# Substitutions in a nanobody modelled against a Bacillaceae tRNA methyltransferase

The target is a tRNA methyltransferase from Bacillaceae, or possibly one domain of it. The binder is a nanobody, numbered sequentially rather than by an antibody scheme.

Target sequence: MKLFETIINMKLNRITTSELLSFSRQQGITLSNTEADHIVALLKGKSVNIFEQTERAKLLVQIEKIIGSERAKHIEQLFYSLTGN

Starting nanobody: QVQLQESGGGLVQAGESLRLSCAASGGISSTYPMGWFRQAPGKEREFVASIFELIGLTYAMDFVKGRFTISRDNSKNTLYLQMNSLKPEDTAVYYCAAVRLGPEGGELVEEYYWGQGTQVTVSS

The target site is mostly helical, taking in L3, F4, E5, I7, I8, M10, F23, Q26, Q27, Q53, R56, F79, S81, L82 and T83, along with loop residues M1, K2, I50, F51 and G84.

All structures and effects on binding described here come from computation, not experiment. Each mutant is built from and compared with the template, the best design so far. The first template is the starting nanobody, which cannot be placed on the target with confidence.

## G56S and E110M

Together, G56S in CDR2 and E110M in CDR3 are expected to hurt binding. One adds a small polar side chain and the other replaces an acid with a hydrophobic chain. Neither design docks reliably, so contacts cannot explain the result.

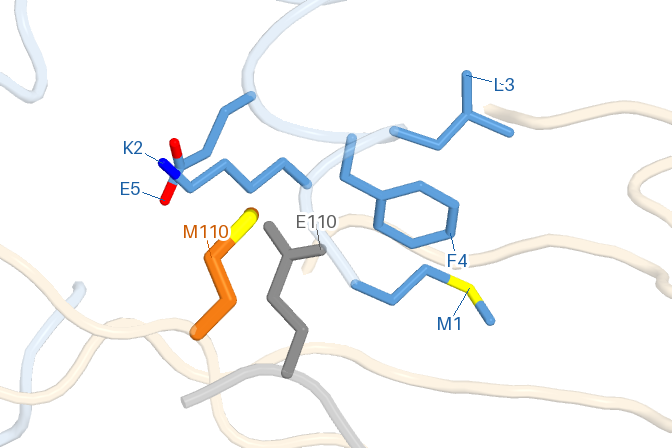
E110M near target M1 to E5, with the old side chain gray, the new one orange and target residues blue. In every panel, a dashed line is a polar contact in that particular model; the text goes by what most predictions agree on, which may be fewer bonds.

## S50I, L108A and Y112V

Predicted affinity decreases with S50I in CDR2 plus L108A and Y112V in CDR3. The mutant removes a hydroxyl at position 50 and shortens both CDR3 side chains. Its placement remains uncertain, and the effects cannot be separated.

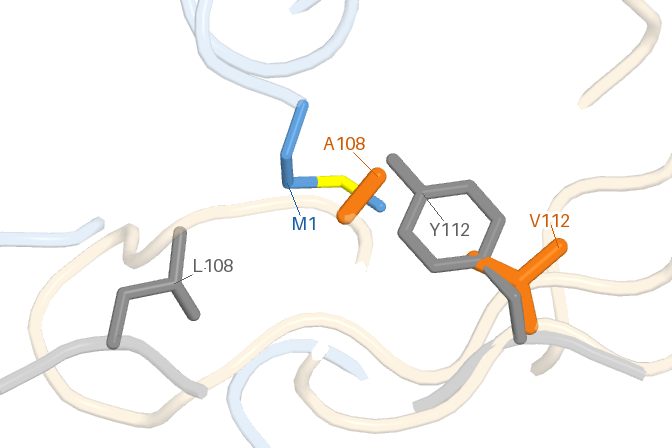
L108A and Y112V with target M1, the old binder laid onto the new pose.

## I55L and E110Y

Pairing I55L in CDR2 with E110Y in CDR3 gives a predicted loss. The first moves a side-chain branch, while the second exchanges a charge for an aromatic ring. No dependable pose shows which matters.

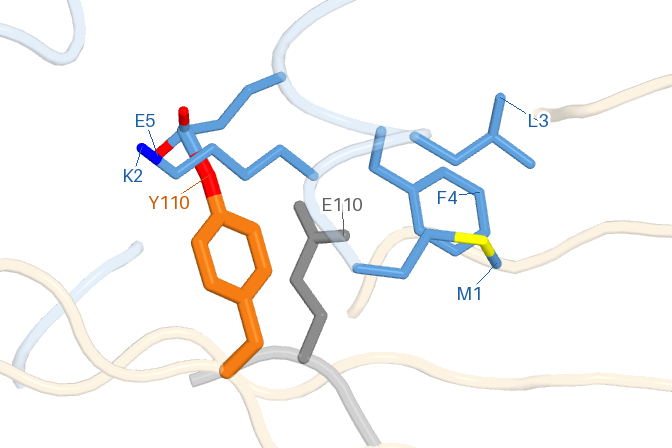
E110Y beside target M1 to E5.

## F52Y and G56A

The CDR2 substitutions F52Y and G56A leave predicted affinity about the same. The added hydroxyl and methyl groups do not settle the binding mode, and neither is kept.

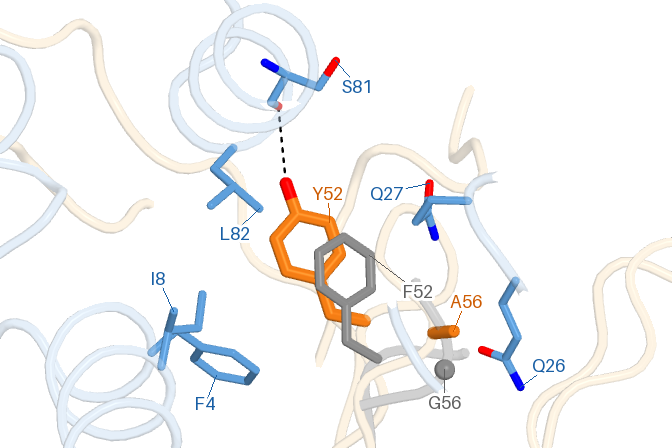
F52Y and G56A with target F4, I8, Q26, Q27, S81 and L82.

## L57Y

L57Y is expected to hurt. It puts a larger, aromatic side chain in CDR2, but the complex is too uncertain to reveal why this is unfavorable.

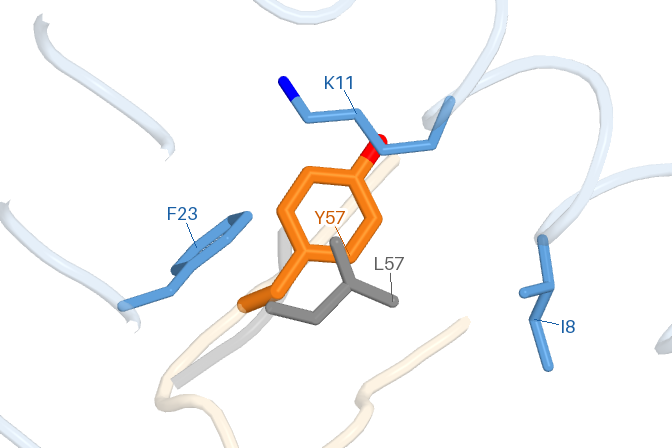
L57Y with target I8, K11 and F23.

## F52K

For F52K, predicted affinity decreases. A flexible, positive side chain replaces a hydrophobic ring in CDR2, again without a trustworthy pose. The starting nanobody remains the template.

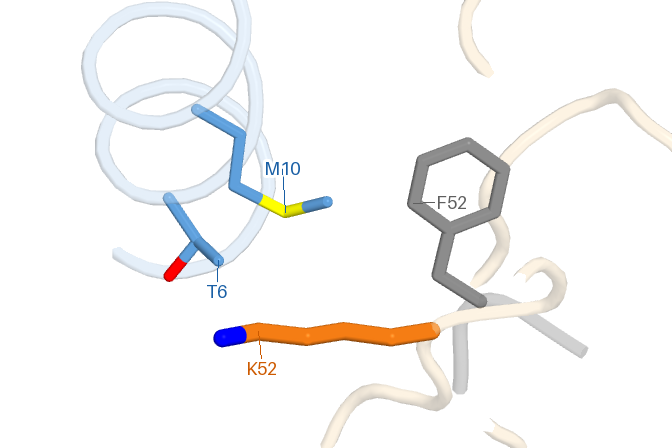
F52K with target T6 and M10, the old binder laid onto the new pose.

## P103Y

P103Y in CDR3 brings a large predicted gain and becomes the template. The complex now has a confident pose, in which Y103 lies against target F51, F79 and T83 and hydrogen-bonds to target R56 and the F51 backbone. Tyrosine probably suits this spot because it offers a ring for the aromatic neighbors and a hydroxyl for polar partners. Removing proline may also free the loop to adjust.

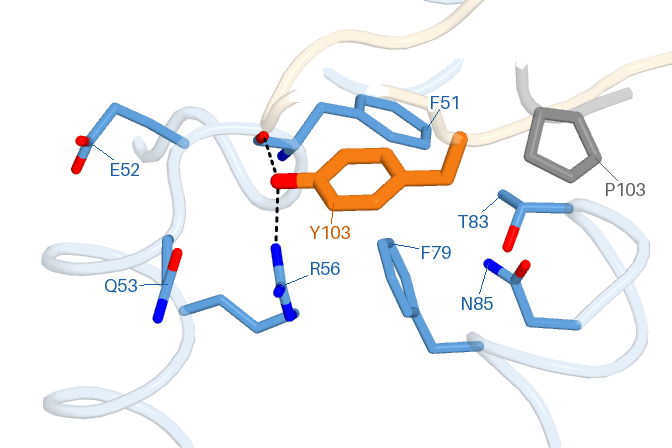
P103Y among target F51, Q53, R56, F79 and T83.

## E53S, L54N and L108Q

E53S and L54N in CDR2, combined with L108Q in CDR3, produce a predicted loss. Binder position 53 loses its backbone hydrogen bond to target Q26. N54 keeps the backbone bond to target Q27 and adds bonds to S81, but gives up leucine's packing on L82. Q108 still meets target E5 and F51 and bonds to the K2 backbone.

Elsewhere, binder F52 shifts from target L82 to F4 and I7, binder Y112 reaches F4, and Y103 loses its packing against F51 and F79. The new contacts apparently fail to repay the lost ones.

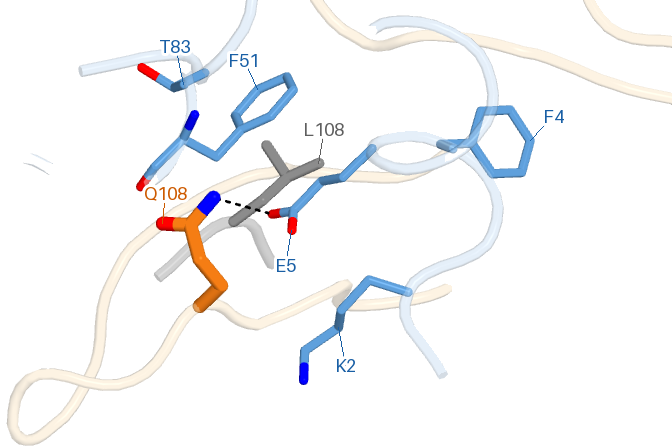
L108Q with target K2, F4, E5, F51 and T83.

## S30R

S30R makes essentially no difference to predicted affinity. Neither side chain at this CDR1 position holds a stable contact with the target, so the added charge seems to lack a partner. The template is unchanged.

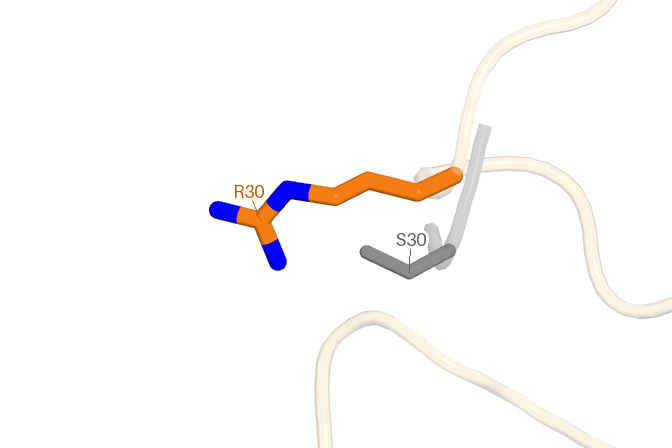
S30R, with no target residue near enough to be drawn.

## L101H

L101H in CDR3 is expected to hurt greatly. Leucine only grazes target F4, L82, T83 and G84, yet with histidine the complex loses its reliable pose. Such light contacts hardly account for the effect, though a rigid polar ring may sit poorly beside this largely hydrophobic surface.

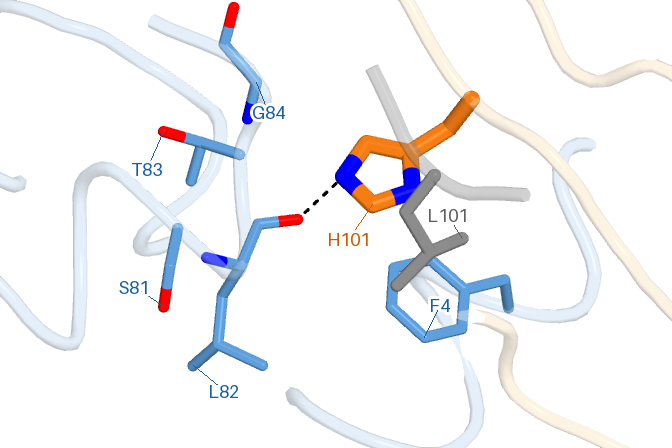
L101H with target F4 and S81 to G84.

## T31S, G56N and G102R

Predicted affinity increases with T31S in CDR1, G56N in CDR2 and G102R in CDR3, and all three enter the template. N56 rests against target Q26, which glycine only brushed. S31 lightly touches target S81 as well as L82, while R102, like the glycine before it, merely skims T83. The Q26 contact is the clearest change, but this mutant cannot assign credit.

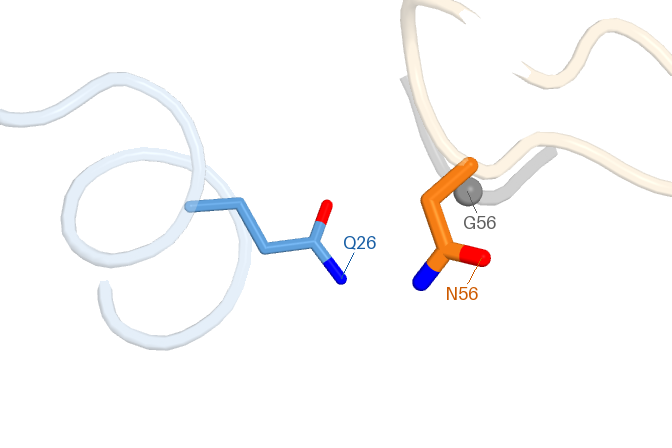
G56N beside target Q26.

## S50K and L54M

A large predicted loss follows S50K and L54M in CDR2, and the pose becomes unreliable. In the template, S50 lies against target F4, while L54 covers target S81 and L82 and makes a backbone hydrogen bond to Q27. Lysine may be too long and too charged for the space beside F4, although methionine could also contribute.

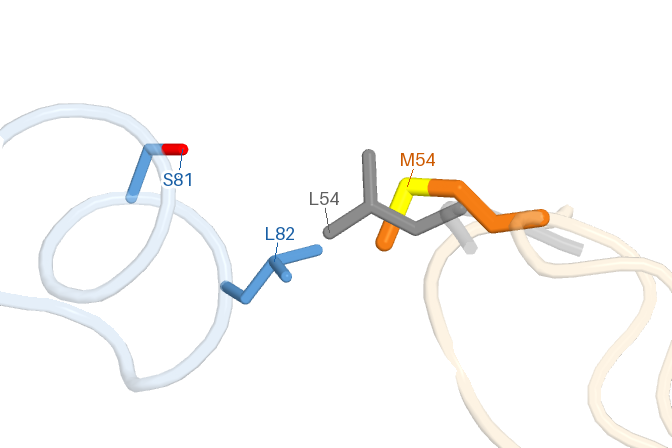
L54M with target S81 and L82.

## G106S and L108Y

The CDR3 pair G106S and L108Y is expected to help, and both are carried forward. Y108 keeps leucine's packing against target E5 and F51 and extends it to K2. The faint contact at binder position 106 moves from target F51 to Q53.

Binder L101 now settles against target F4 and T83, while binder L57 and Y103 lose their packing on I8 and F51, respectively. Broader coverage by the tyrosine ring is a plausible cause, though it is not separated from G106S.

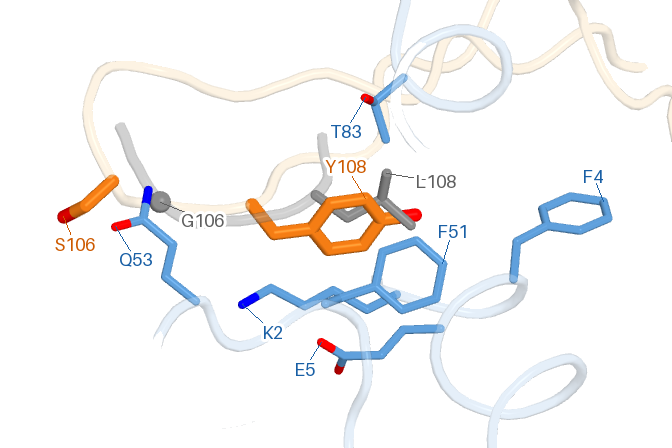
L108Y and G106S with target K2, F4, E5, F51, Q53 and T83.

## Y108W

With Y108W, predicted affinity decreases sharply. The CDR3 side chain keeps target F51 but leaves K2 and E5 for F79, Y80, L82 and T83. Binder Y103 loses its hydrogen bond to the F51 backbone, and L101 moves from target F4 and T83 to L82. Binder L57 and R100 pick up target I8 and G84, respectively. The bulkier ring seems to find another seat at the expense of its neighbors, so wider contact need not mean better fit.

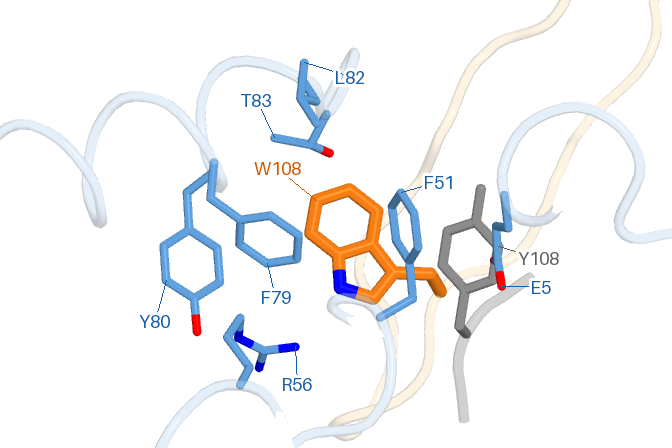
Y108W with target E5, F51, R56, F79, Y80, L82 and T83.

## L54D, I55L and E110W

L54D and I55L in CDR2, with E110W in CDR3, cause a large predicted loss and leave no credible pose. In the template, L54 covers target S81 and L82, and I55 sits among target I8, F23 and L82. E110 lies along target K2, L3 and F4 and hydrogen-bonds to the backbone of L3, F4 and E5. Placing a charge against L82 and removing the acid at position 110 could each be costly.

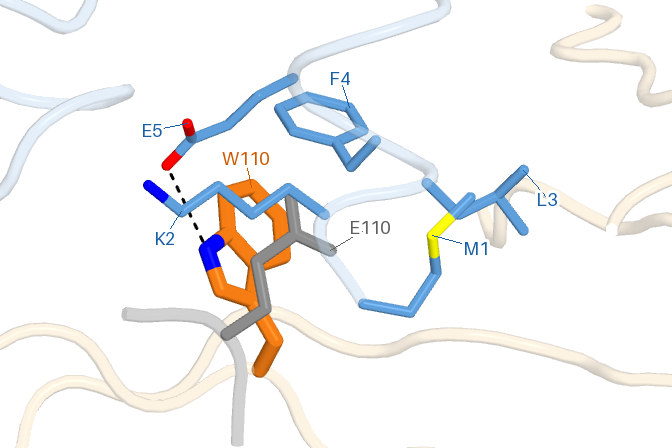
E110W beside target M1 to E5.

## N56G

Reverting CDR2 with N56G has little effect on predicted affinity, and the template retains asparagine. Packing against target Q26 fades to a light touch. That contact therefore seems dispensable, suggesting that the earlier gain owed more to T31S, G102R or both.

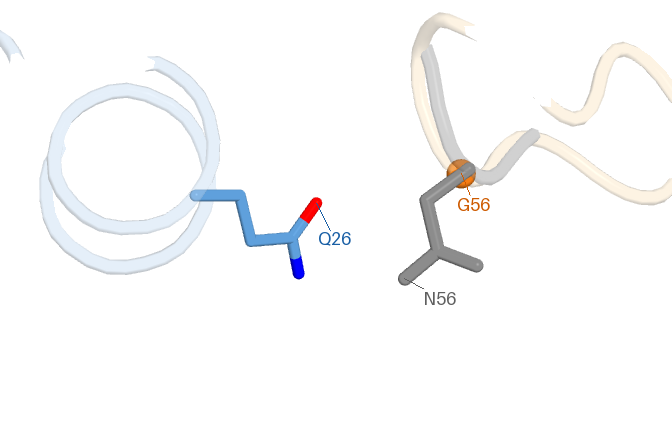
N56G beside target Q26.

## E110H

E110H in CDR3 is expected to hurt severely, and the mutant no longer docks with confidence. Glutamate's hydrogen bonds are to target L3, F4 and E5, at the start of a helix, where exposed backbone NH groups favor a negative acceptor. Histidine probably cannot cap the helix in this way. The same reasoning fits the losses in mutants carrying methionine, tyrosine or tryptophan here, although those had other substitutions too.

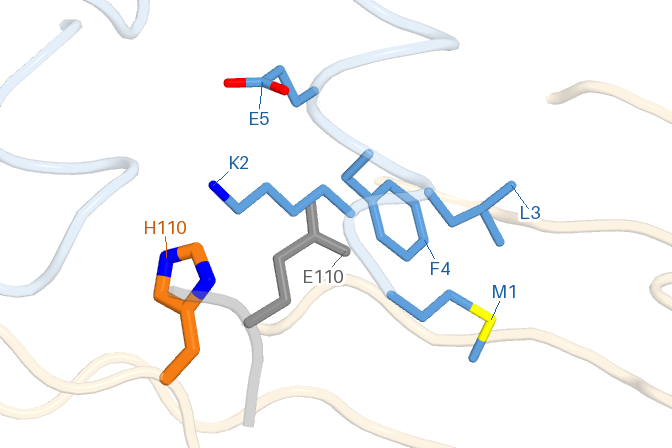
E110H with target M1 to E5, the variant laid onto the earlier design's pose.

## L101H with Y108 present

On this template, L101H gives a large predicted loss. Histidine keeps leucine's packing against target F4 and T83. Binder F52 loses its contact with target I8, E110 stops packing on L3, and binder Y112 gains a hydrogen bond to the L3 backbone. These shifts explain the result only partly, but both histidine mutants suggest that this CDR3 position prefers leucine's nonpolar shape.

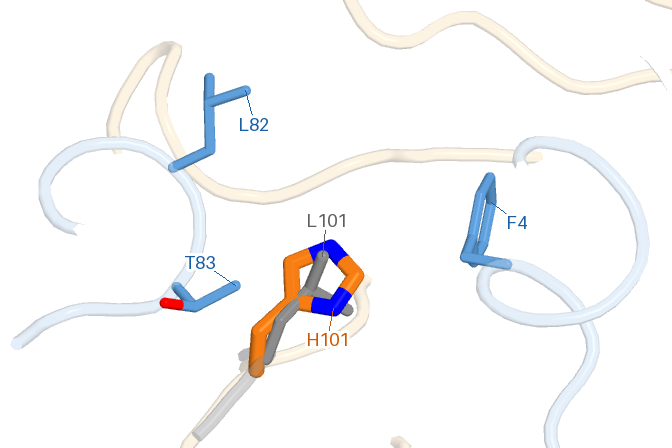
L101H with target F4, L82 and T83.

## The final design and what the target favors

The best design carries T31S, G56N, G102R, P103Y, G106S and L108Y. It has a confidently modelled interface and a large predicted gain over the start.

Final nanobody: QVQLQESGGGLVQAGESLRLSCAASGGISSSYPMGWFRQAPGKEREFVASIFELINLTYAMDFVKGRFTISRDNSKNTLYLQMNSLKPEDTAVYYCAAVRLRYEGSEYVEEYYWGQGTQVTVSS

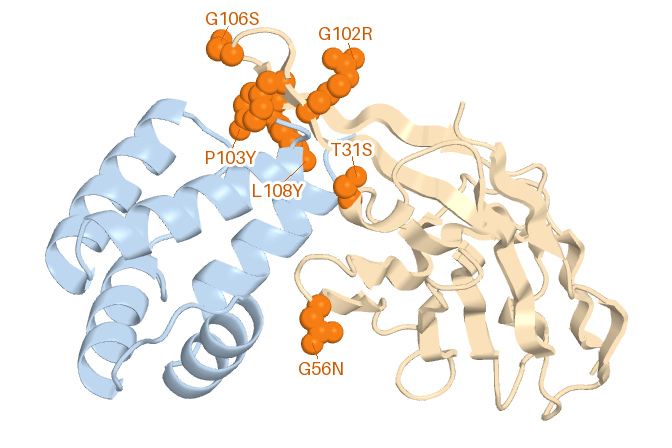
The final complex, with the target pale blue, the binder pale orange and side chains that differ from the start as orange spheres.

The predictions favor three CDR3 residues most clearly: a tyrosine at 103 that combines packing with hydrogen bonds to target F51 and R56, a glutamate at 110 that caps the target's first helix, and a leucine at 101 against target F4 and T83. Position 108 accommodates tyrosine across target K2, E5 and F51.

Hydrophobic coverage completes the modelled interface. Binder F52, L54 and I55 gather around target L82, with F52 and I55 also meeting I8. Binder P33, V99 and the small S50 flank target F4. Framework F37 and F47, with Y59 and Y112, cover target M1, L3, I7 and M10. Many of these positions were never varied alone, so their individual importance is uncertain.

Positions 30 and 56 appear tolerant of the changes tried. The predictions argue against histidine at 101, tryptophan at 108 and removal of the acid at 110. More tentatively, they disfavor charged or polar replacements for F52 and L54, and a long charged side chain at 50.